# Nanobody Swaps on a Gammaproteobacterial PAS Domain-Containing Protein

The target is a PAS domain-containing protein from Gammaproteobacteria, and the binder is a nanobody; residues are counted sequentially along each chain as shown.

Target sequence: MSNTTQKHFIVEQFPLPTWVSDEKGLILFCNTECTKYWRDTSPPLFQQWLDFVYPADLEEVKNKWLDAIRLRSRIEFKCRLLHKTHYYRWCKISIQLSKYHESSQENEWFISFLDIDQDIQ

Starting nanobody sequence: QVQLVESGGGLVQPGGSLRLSCAASGFTLSLFGASWVRQAPGEGFEWVSSISVLGLTYDGDSAKGRFTTSRDDAKNTLYLQMSNLQPEDTGVYYCATPGVVSRGRAEISWGQGTQVTVSS

Every structure and every effect described here is computed by a model, and none of it has been confirmed by experiment.

## Trial 1: Leu56Asn

We begin in CDR2, the binder's second variable loop, with the swap Leu56Asn. It is predicted to be neutral against the parent sequence, our name for the best design so far. In the parent, the binder's Leu56 rests against the target's Lys24, a loop residue, and Asn56 does the same. One side chain is greasy and the other polar, yet this contact survives the exchange. That suggests the spot does not depend on a hydrophobic group. A tie earns no replacement, so the parent sequence keeps Leu56.

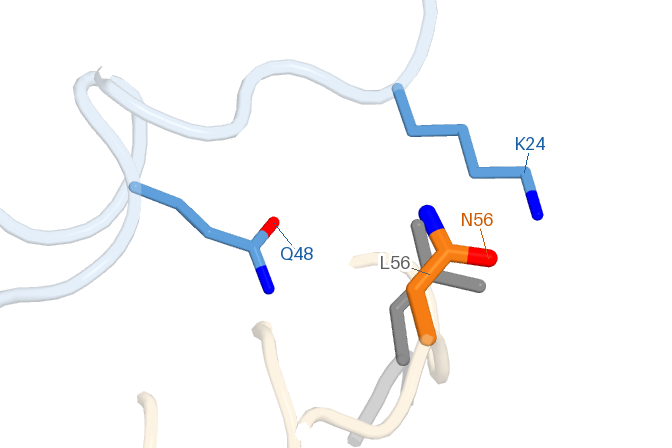
Close-up of Leu56Asn with the target's Lys24 and Gln48; the old side chain is gray, the new one orange and the target's residues blue. The close-ups each come from a single predicted structure, whose polar contacts are dashed; the text counts only contacts that most of the models share.

## Trial 2: Ser35Val and Ser50Gln

Two swaps come together here: Ser35Val in CDR1 and Ser50Gln in CDR2. The pair is predicted to be damaging. In the parent, the side chain of Ser35 hydrogen-bonds to the backbone of the target's Leu45, while Ser50 makes only light contact with the target's Leu45 and Gln47. The model gives no reliable placement for the variant, so its new contacts can't be read. One likely factor is that valine's side chain cannot form the hydrogen bond that serine's does. Still, the swaps are tested as a pair, and neither can be blamed alone. Both serines stay.

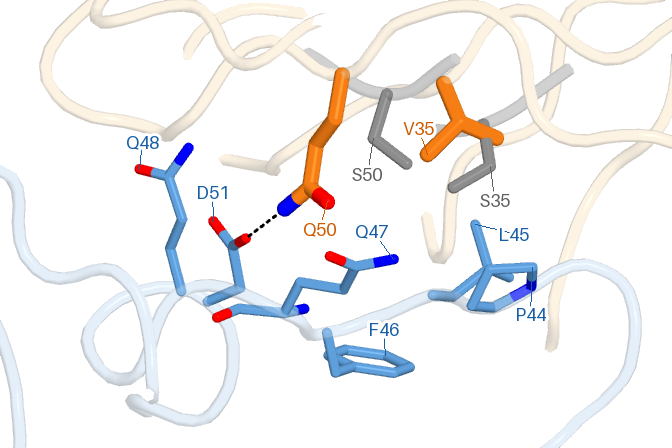
Close-up of Ser35Val and Ser50Gln with the target's Pro44, Leu45, Phe46, Gln47, Gln48 and Asp51.

## Trial 3: Phe32Ser and Arg103Lys

Now a CDR1 swap, Phe32Ser, is joined by one in CDR3, Arg103Lys. Predicted affinity decreases. The parent's Phe32 lies against the target's Pro55, on a helix, and Arg103 just grazes the target's Tyr87. Again the variant has no trustworthy pose to inspect. Serine is small and polar, so it probably cannot replace the broad aromatic surface that phenylalanine offers to Pro55. Arg103Lys keeps the positive charge, but its share of the result remains unknown. The parent sequence is unchanged.

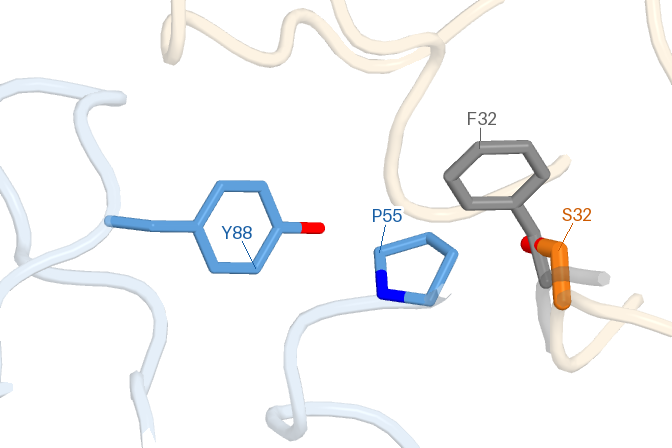
Close-up of Phe32Ser with the target's Pro55 and Tyr88.

## Trial 4: Pro98Ile

We stay in CDR3 for a single swap, Pro98Ile. It is predicted to be advantageous. Both the old proline and the new isoleucine sit against the target's Phe46, so the partner stays the same while the side chain changes. Isoleucine is larger and more hydrophobic than proline, and a fuller greasy contact with Phe46 may account for the gain. Ile98 is carried forward into the parent sequence.

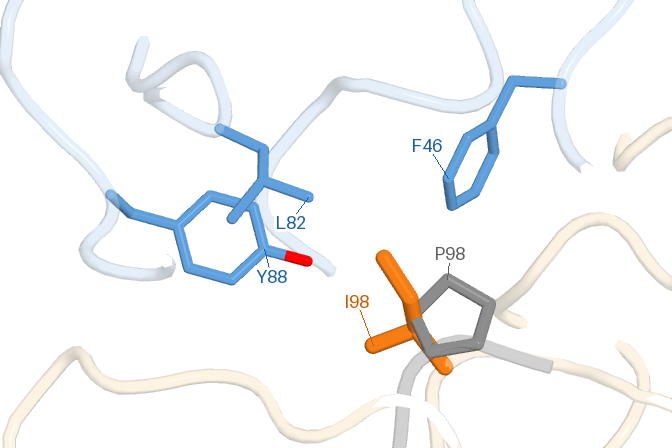
Close-up of Pro98Ile with the target's Phe46, Leu82 and Tyr88.

## Trial 5: Gly33Arg

In CDR1, Gly33Arg puts a long, positively charged side chain where there was none. Predicted affinity decreases sharply. Gly33 makes only slight contact with the target's Asp51, and the variant's own placement is too uncertain to interpret. You might expect arginine to be drawn to the acidic Asp51, but any such attraction evidently doesn't rescue the prediction. The likelier story is bulk: this position may have little room for a large side chain. Gly33 stays in the parent sequence.

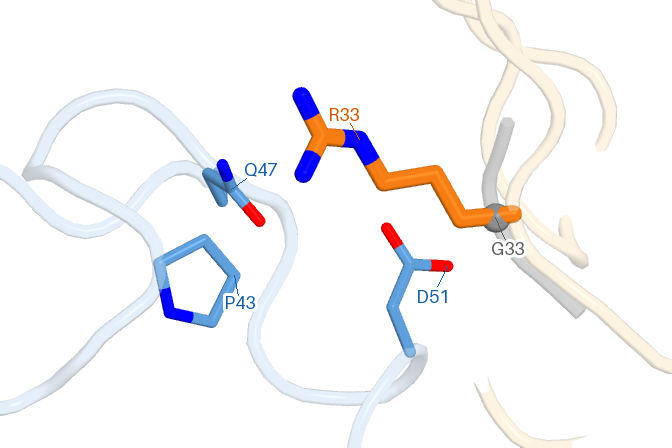
Close-up of Gly33Arg with the target's Pro43, Gln47 and Asp51.

## Trial 6: Phe32Tyr and Leu56Asp

Two positions we have already visited return together, as Phe32Tyr in CDR1 and Leu56Asp in CDR2. The combination is predicted to be advantageous, and both swaps enter the parent sequence.

Tyr32 keeps its place against the target's Pro55, as an aromatic residue plausibly can. Leu56 had rested on the target's Lys24 and Gln48, whereas Asp56 has no lasting contact. Elsewhere, the binder's Trp47 gains the target's Leu45, Val53 gains Asp51 and Ile98 gains Phe52. In exchange, Val37 loses Pro43, Val101 loses Tyr54, and Gly104 loses a backbone-to-backbone hydrogen bond with Tyr88. This mixed ledger doesn't clearly explain the gain, and the pair leaves the credit undivided.

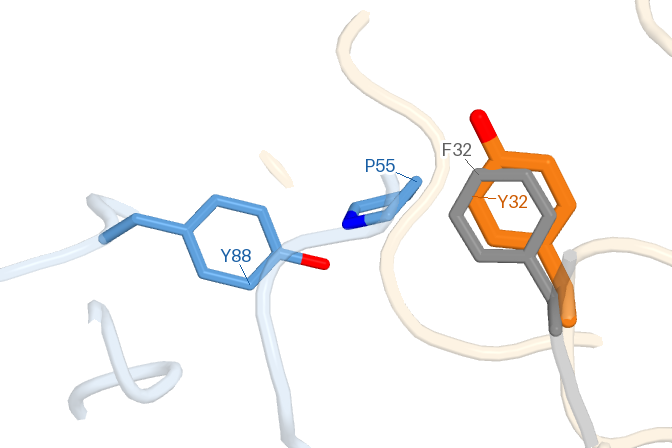
Close-up of Phe32Tyr with the target's Pro55 and Tyr88.

## Trial 7: Ile108Val

Near the end of CDR3, Ile108Val trims a hydrophobic side chain. The swap is predicted to be damaging. Ile108 lightly touches the target's Thr41 and Phe46; Val108 lightly touches Leu45 instead. Both residues are greasy, so the change is mainly one of size, and the smaller valine may simply cover less of the target's surface. Ile108 remains.

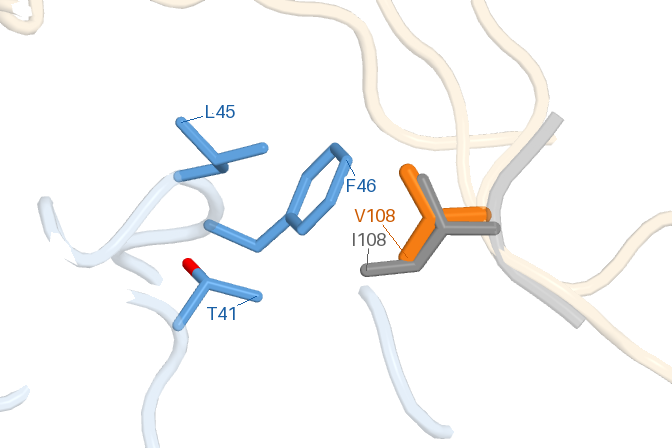
Close-up of Ile108Val with the target's Thr41, Leu45 and Phe46.

## Trial 8: Gly104Thr

Also in CDR3, Gly104Thr adds a side chain to a bare glycine. Predicted affinity decreases. Gly104 brushes the target's strand residues His86 and Tyr87, while Thr104 forms a backbone-to-backbone hydrogen bond with the neighboring Tyr88. So the variant appears to gain a bond and still ranks worse. The contacts do not explain this result, and it is a useful reminder that one added hydrogen bond need not improve the whole. Gly104 is retained.

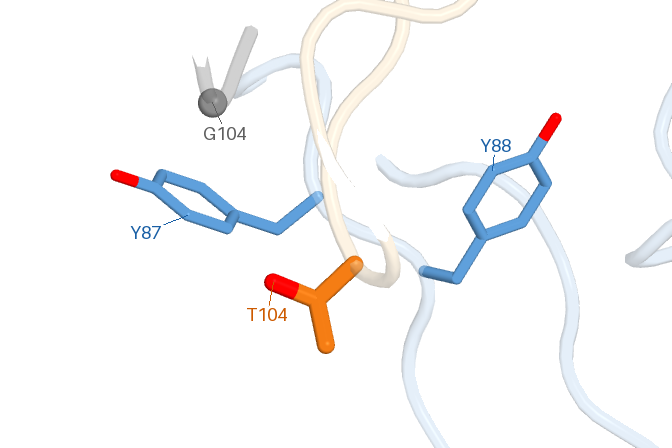
Close-up of Gly104Thr with the target's Tyr87 and Tyr88, the old binder laid onto the new pose.

## Trial 9: Ser35Arg

Back to CDR1, this time with Ser35Arg on its own. It is predicted to be severely damaging. The parent's Ser35 hydrogen-bonds through its side chain to the backbone of the target's Leu45, and also lies against Leu45 and Phe46. Arg35 gives all that up for a faint touch on Gln47.

The disturbance reaches further: the binder's Val53 loses the target's Asp51, Tyr58 loses Gln47 and Ile98 loses Phe52. A long, charged arginine is probably a poor fit where a small serine sits close to the target. Ser35 holds its place.

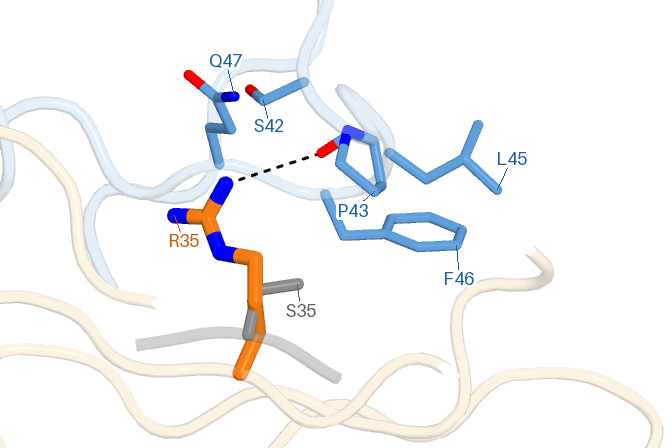
Close-up of Ser35Arg with the target's Ser42, Pro43, Leu45, Phe46 and Gln47.

## Trial 10: Gly33Tyr and Ser52Gln

Gly33Tyr in CDR1 is paired with Ser52Gln in CDR2. Predicted affinity falls heavily. Before the swaps, Gly33 lightly touches the target's Phe46 and Asp51, and Ser52 sits against Gln48. The variant's pose is not dependable enough to show what replaces those contacts. Both new side chains are much larger than the old ones, so crowding is a reasonable suspicion. Gly33Arg also did badly by itself, which fits that idea, but it does not isolate tyrosine's effect from glutamine's. The parent sequence keeps both original residues.

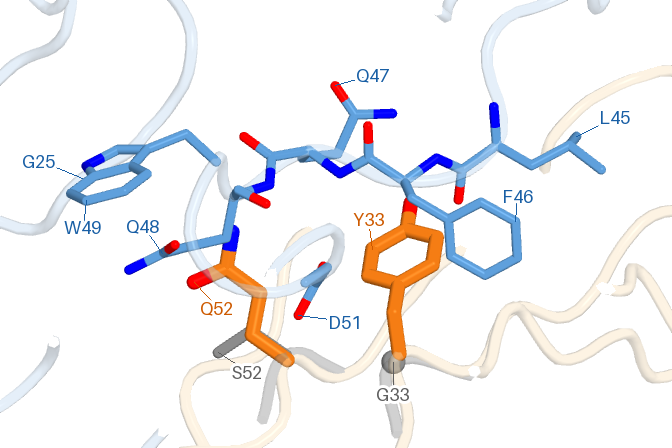
Close-up of Gly33Tyr and Ser52Gln with the target's Gly25, Leu45, Phe46, Gln47, Gln48, Trp49 and Asp51, the variant laid onto the earlier design's pose.

## Trial 11: Ser50Ala

This CDR2 swap, Ser50Ala, removes little more than a hydroxyl group. It is predicted to be strongly damaging. Ser50 makes light contact with the target's Leu45 and Gln47, and Ala50 keeps only the touch on Gln47. Around it, the binder's Ser35 and Trp47 both lose their packing on Leu45, and Val53 loses Asp51. Serine's polarity may matter here more than its modest contacts suggest, since alanine is similar in size but cannot hydrogen-bond through its side chain. Ser50 stays.

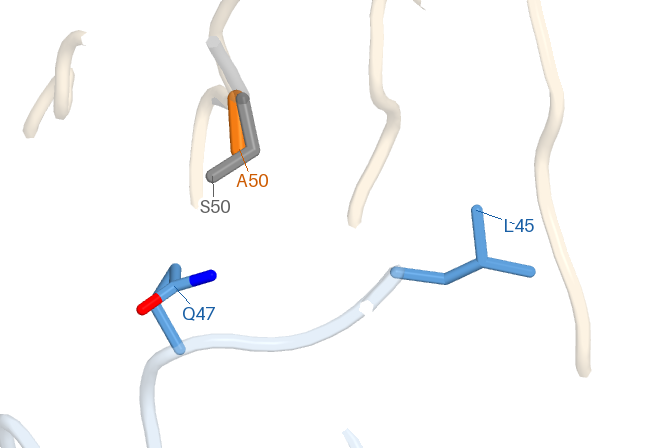
Close-up of Ser50Ala with the target's Leu45 and Gln47.

## Trial 12: Tyr58Ser

At the far end of CDR2, Tyr58Ser exchanges a large aromatic residue for a small polar one. The swap is predicted to be damaging. Tyr58 spreads across the target's Leu26, Gln47 and Gln48. Ser58 hydrogen-bonds to Gln48 but leaves the rest uncovered, and the binder's Ser35 and Val53 also lose contacts with Leu45 and Asp51. The likely cost is tyrosine's wide surface, which one hydrogen bond does not repay. Tyr58 is kept.

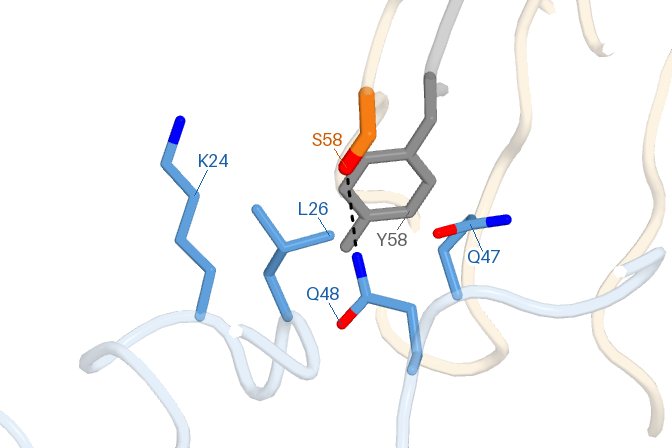
Close-up of Tyr58Ser with the target's Lys24, Leu26, Gln47 and Gln48.

## Trial 13: Ile98Lys

We return to CDR3 position 98, where Ile98Lys replaces a greasy side chain with a charged one. Predicted affinity drops by a large margin. Ile98 nestles among the target's Phe46, Phe52 and Leu82, all hydrophobic; Lys98 retains only Phe46.

Some contacts do appear elsewhere, with the binder's Val37 meeting the target's Pro43, and Ala96 and Ile108 both meeting Leu45. Ser35 and Trp47, however, let go of Leu45. The simplest inference is that a positive charge is unwelcome in this greasy patch. Ile98 remains.

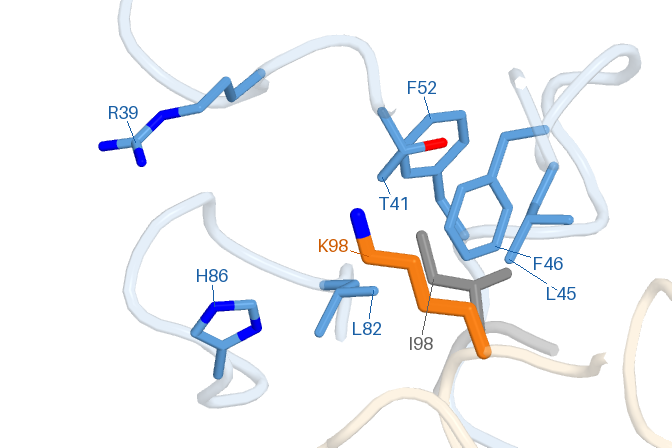
Close-up of Ile98Lys with the target's Arg39, Thr41, Leu45, Phe46, Phe52, Leu82 and His86.

## Trial 14: Gly99Ile

One step along CDR3, Gly99Ile places a bulky hydrophobic side chain on a glycine. The swap is predicted to be advantageous, and Ile99 joins the parent sequence. Curiously, Gly99's backbone hydrogen bond to the target's Tyr88 disappears, and Ile99 has no steady contact of its own.

The changes lie elsewhere. The binder's Val37 gains the target's Pro43, Asp56 gains a hydrogen bond to Gln48, and Ala96 gains Leu45. Against that, Trp47 loses Leu45, Ile98 loses Phe52 and Arg105 loses His86. These trades offer no clear reason for the improvement.

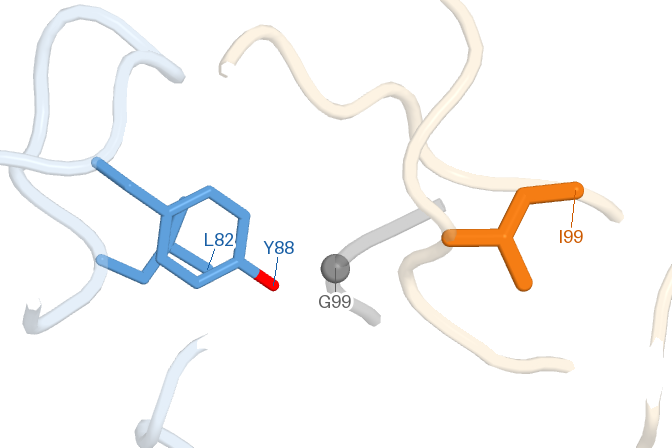
Close-up of Gly99Ile with the target's Leu82 and Tyr88.

## Trial 15: Leu31Val

In CDR1, Leu31Val shortens a hydrophobic side chain. It is predicted to be highly damaging. Leu31 sits firmly against the target's Pro55, while Val31 only skims Pro55 and Leu58. The binder's Ser50 picks up a hydrogen bond to the backbone of Leu45, and Ile108 trades Thr41 for Leu45, but Asp56 loses its bond to Gln48. Valine's smaller reach probably weakens the hold on Pro55, though the size of the drop seems more than that alone would suggest. Leu31 stays.

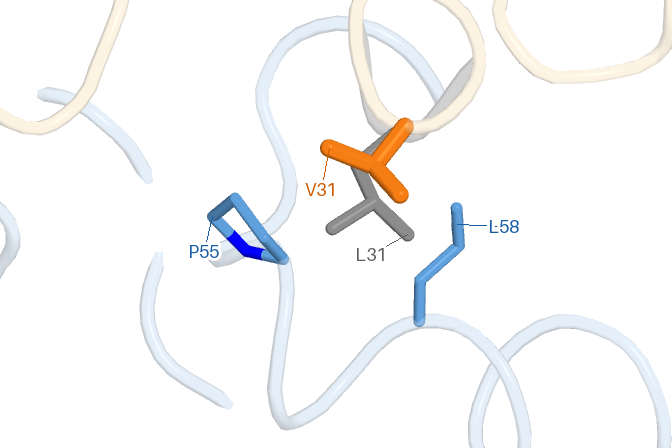
Close-up of Leu31Val with the target's Pro55 and Leu58.

## The Best Design

The best design overall is the one from trial 14. It carries Phe32Tyr, Leu56Asp, Pro98Ile and Gly99Ile, and its predicted affinity is far better than the starting nanobody's.

Final nanobody sequence: QVQLVESGGGLVQPGGSLRLSCAASGFTLSLYGASWVRQAPGEGFEWVSSISVLGDTYDGDSAKGRFTTSRDDAKNTLYLQMSNLQPEDTGVYYCATIIVVSRGRAEISWGQGTQVTVSS

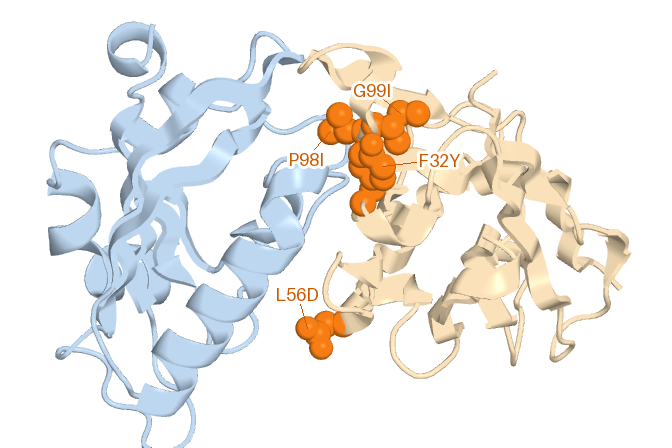
The whole final complex, with the target in pale blue, the binder in pale orange and the side chains that differ from the start as orange spheres.

## What This Target Wants from a Binder

The predictions favor a hydrophobic side chain at binder position 98, facing the target's Phe46 and Leu82: isoleucine beats proline, and lysine fares very badly. They also favor leucine at 31 and an aromatic residue at 32, both against Pro55, though position 32 was only ever tested alongside other swaps. Tyrosine at 58 covers Leu26, Gln47 and Gln48 better than serine does, and isoleucine at 108 is preferred to valine.

Near the target's Leu45 and Gln47, small and polar is the pattern. Serine is favored at 35 over arginine and at 50 over alanine; the valine and glutamine alternatives failed only as a pair. Glycine looks best left alone at 33 and 104. Position 99 shows that this is no general rule for glycine, since isoleucine is favored there for reasons the contacts leave open.

Position 56 is more forgiving: asparagine matches leucine, and aspartate arrives with a gain it shares with Tyr32. On this evidence, the things to avoid are charge in the greasy patch around Phe46, bulk at 33 and 35, and trimming the hydrophobic side chains at 31 and 108.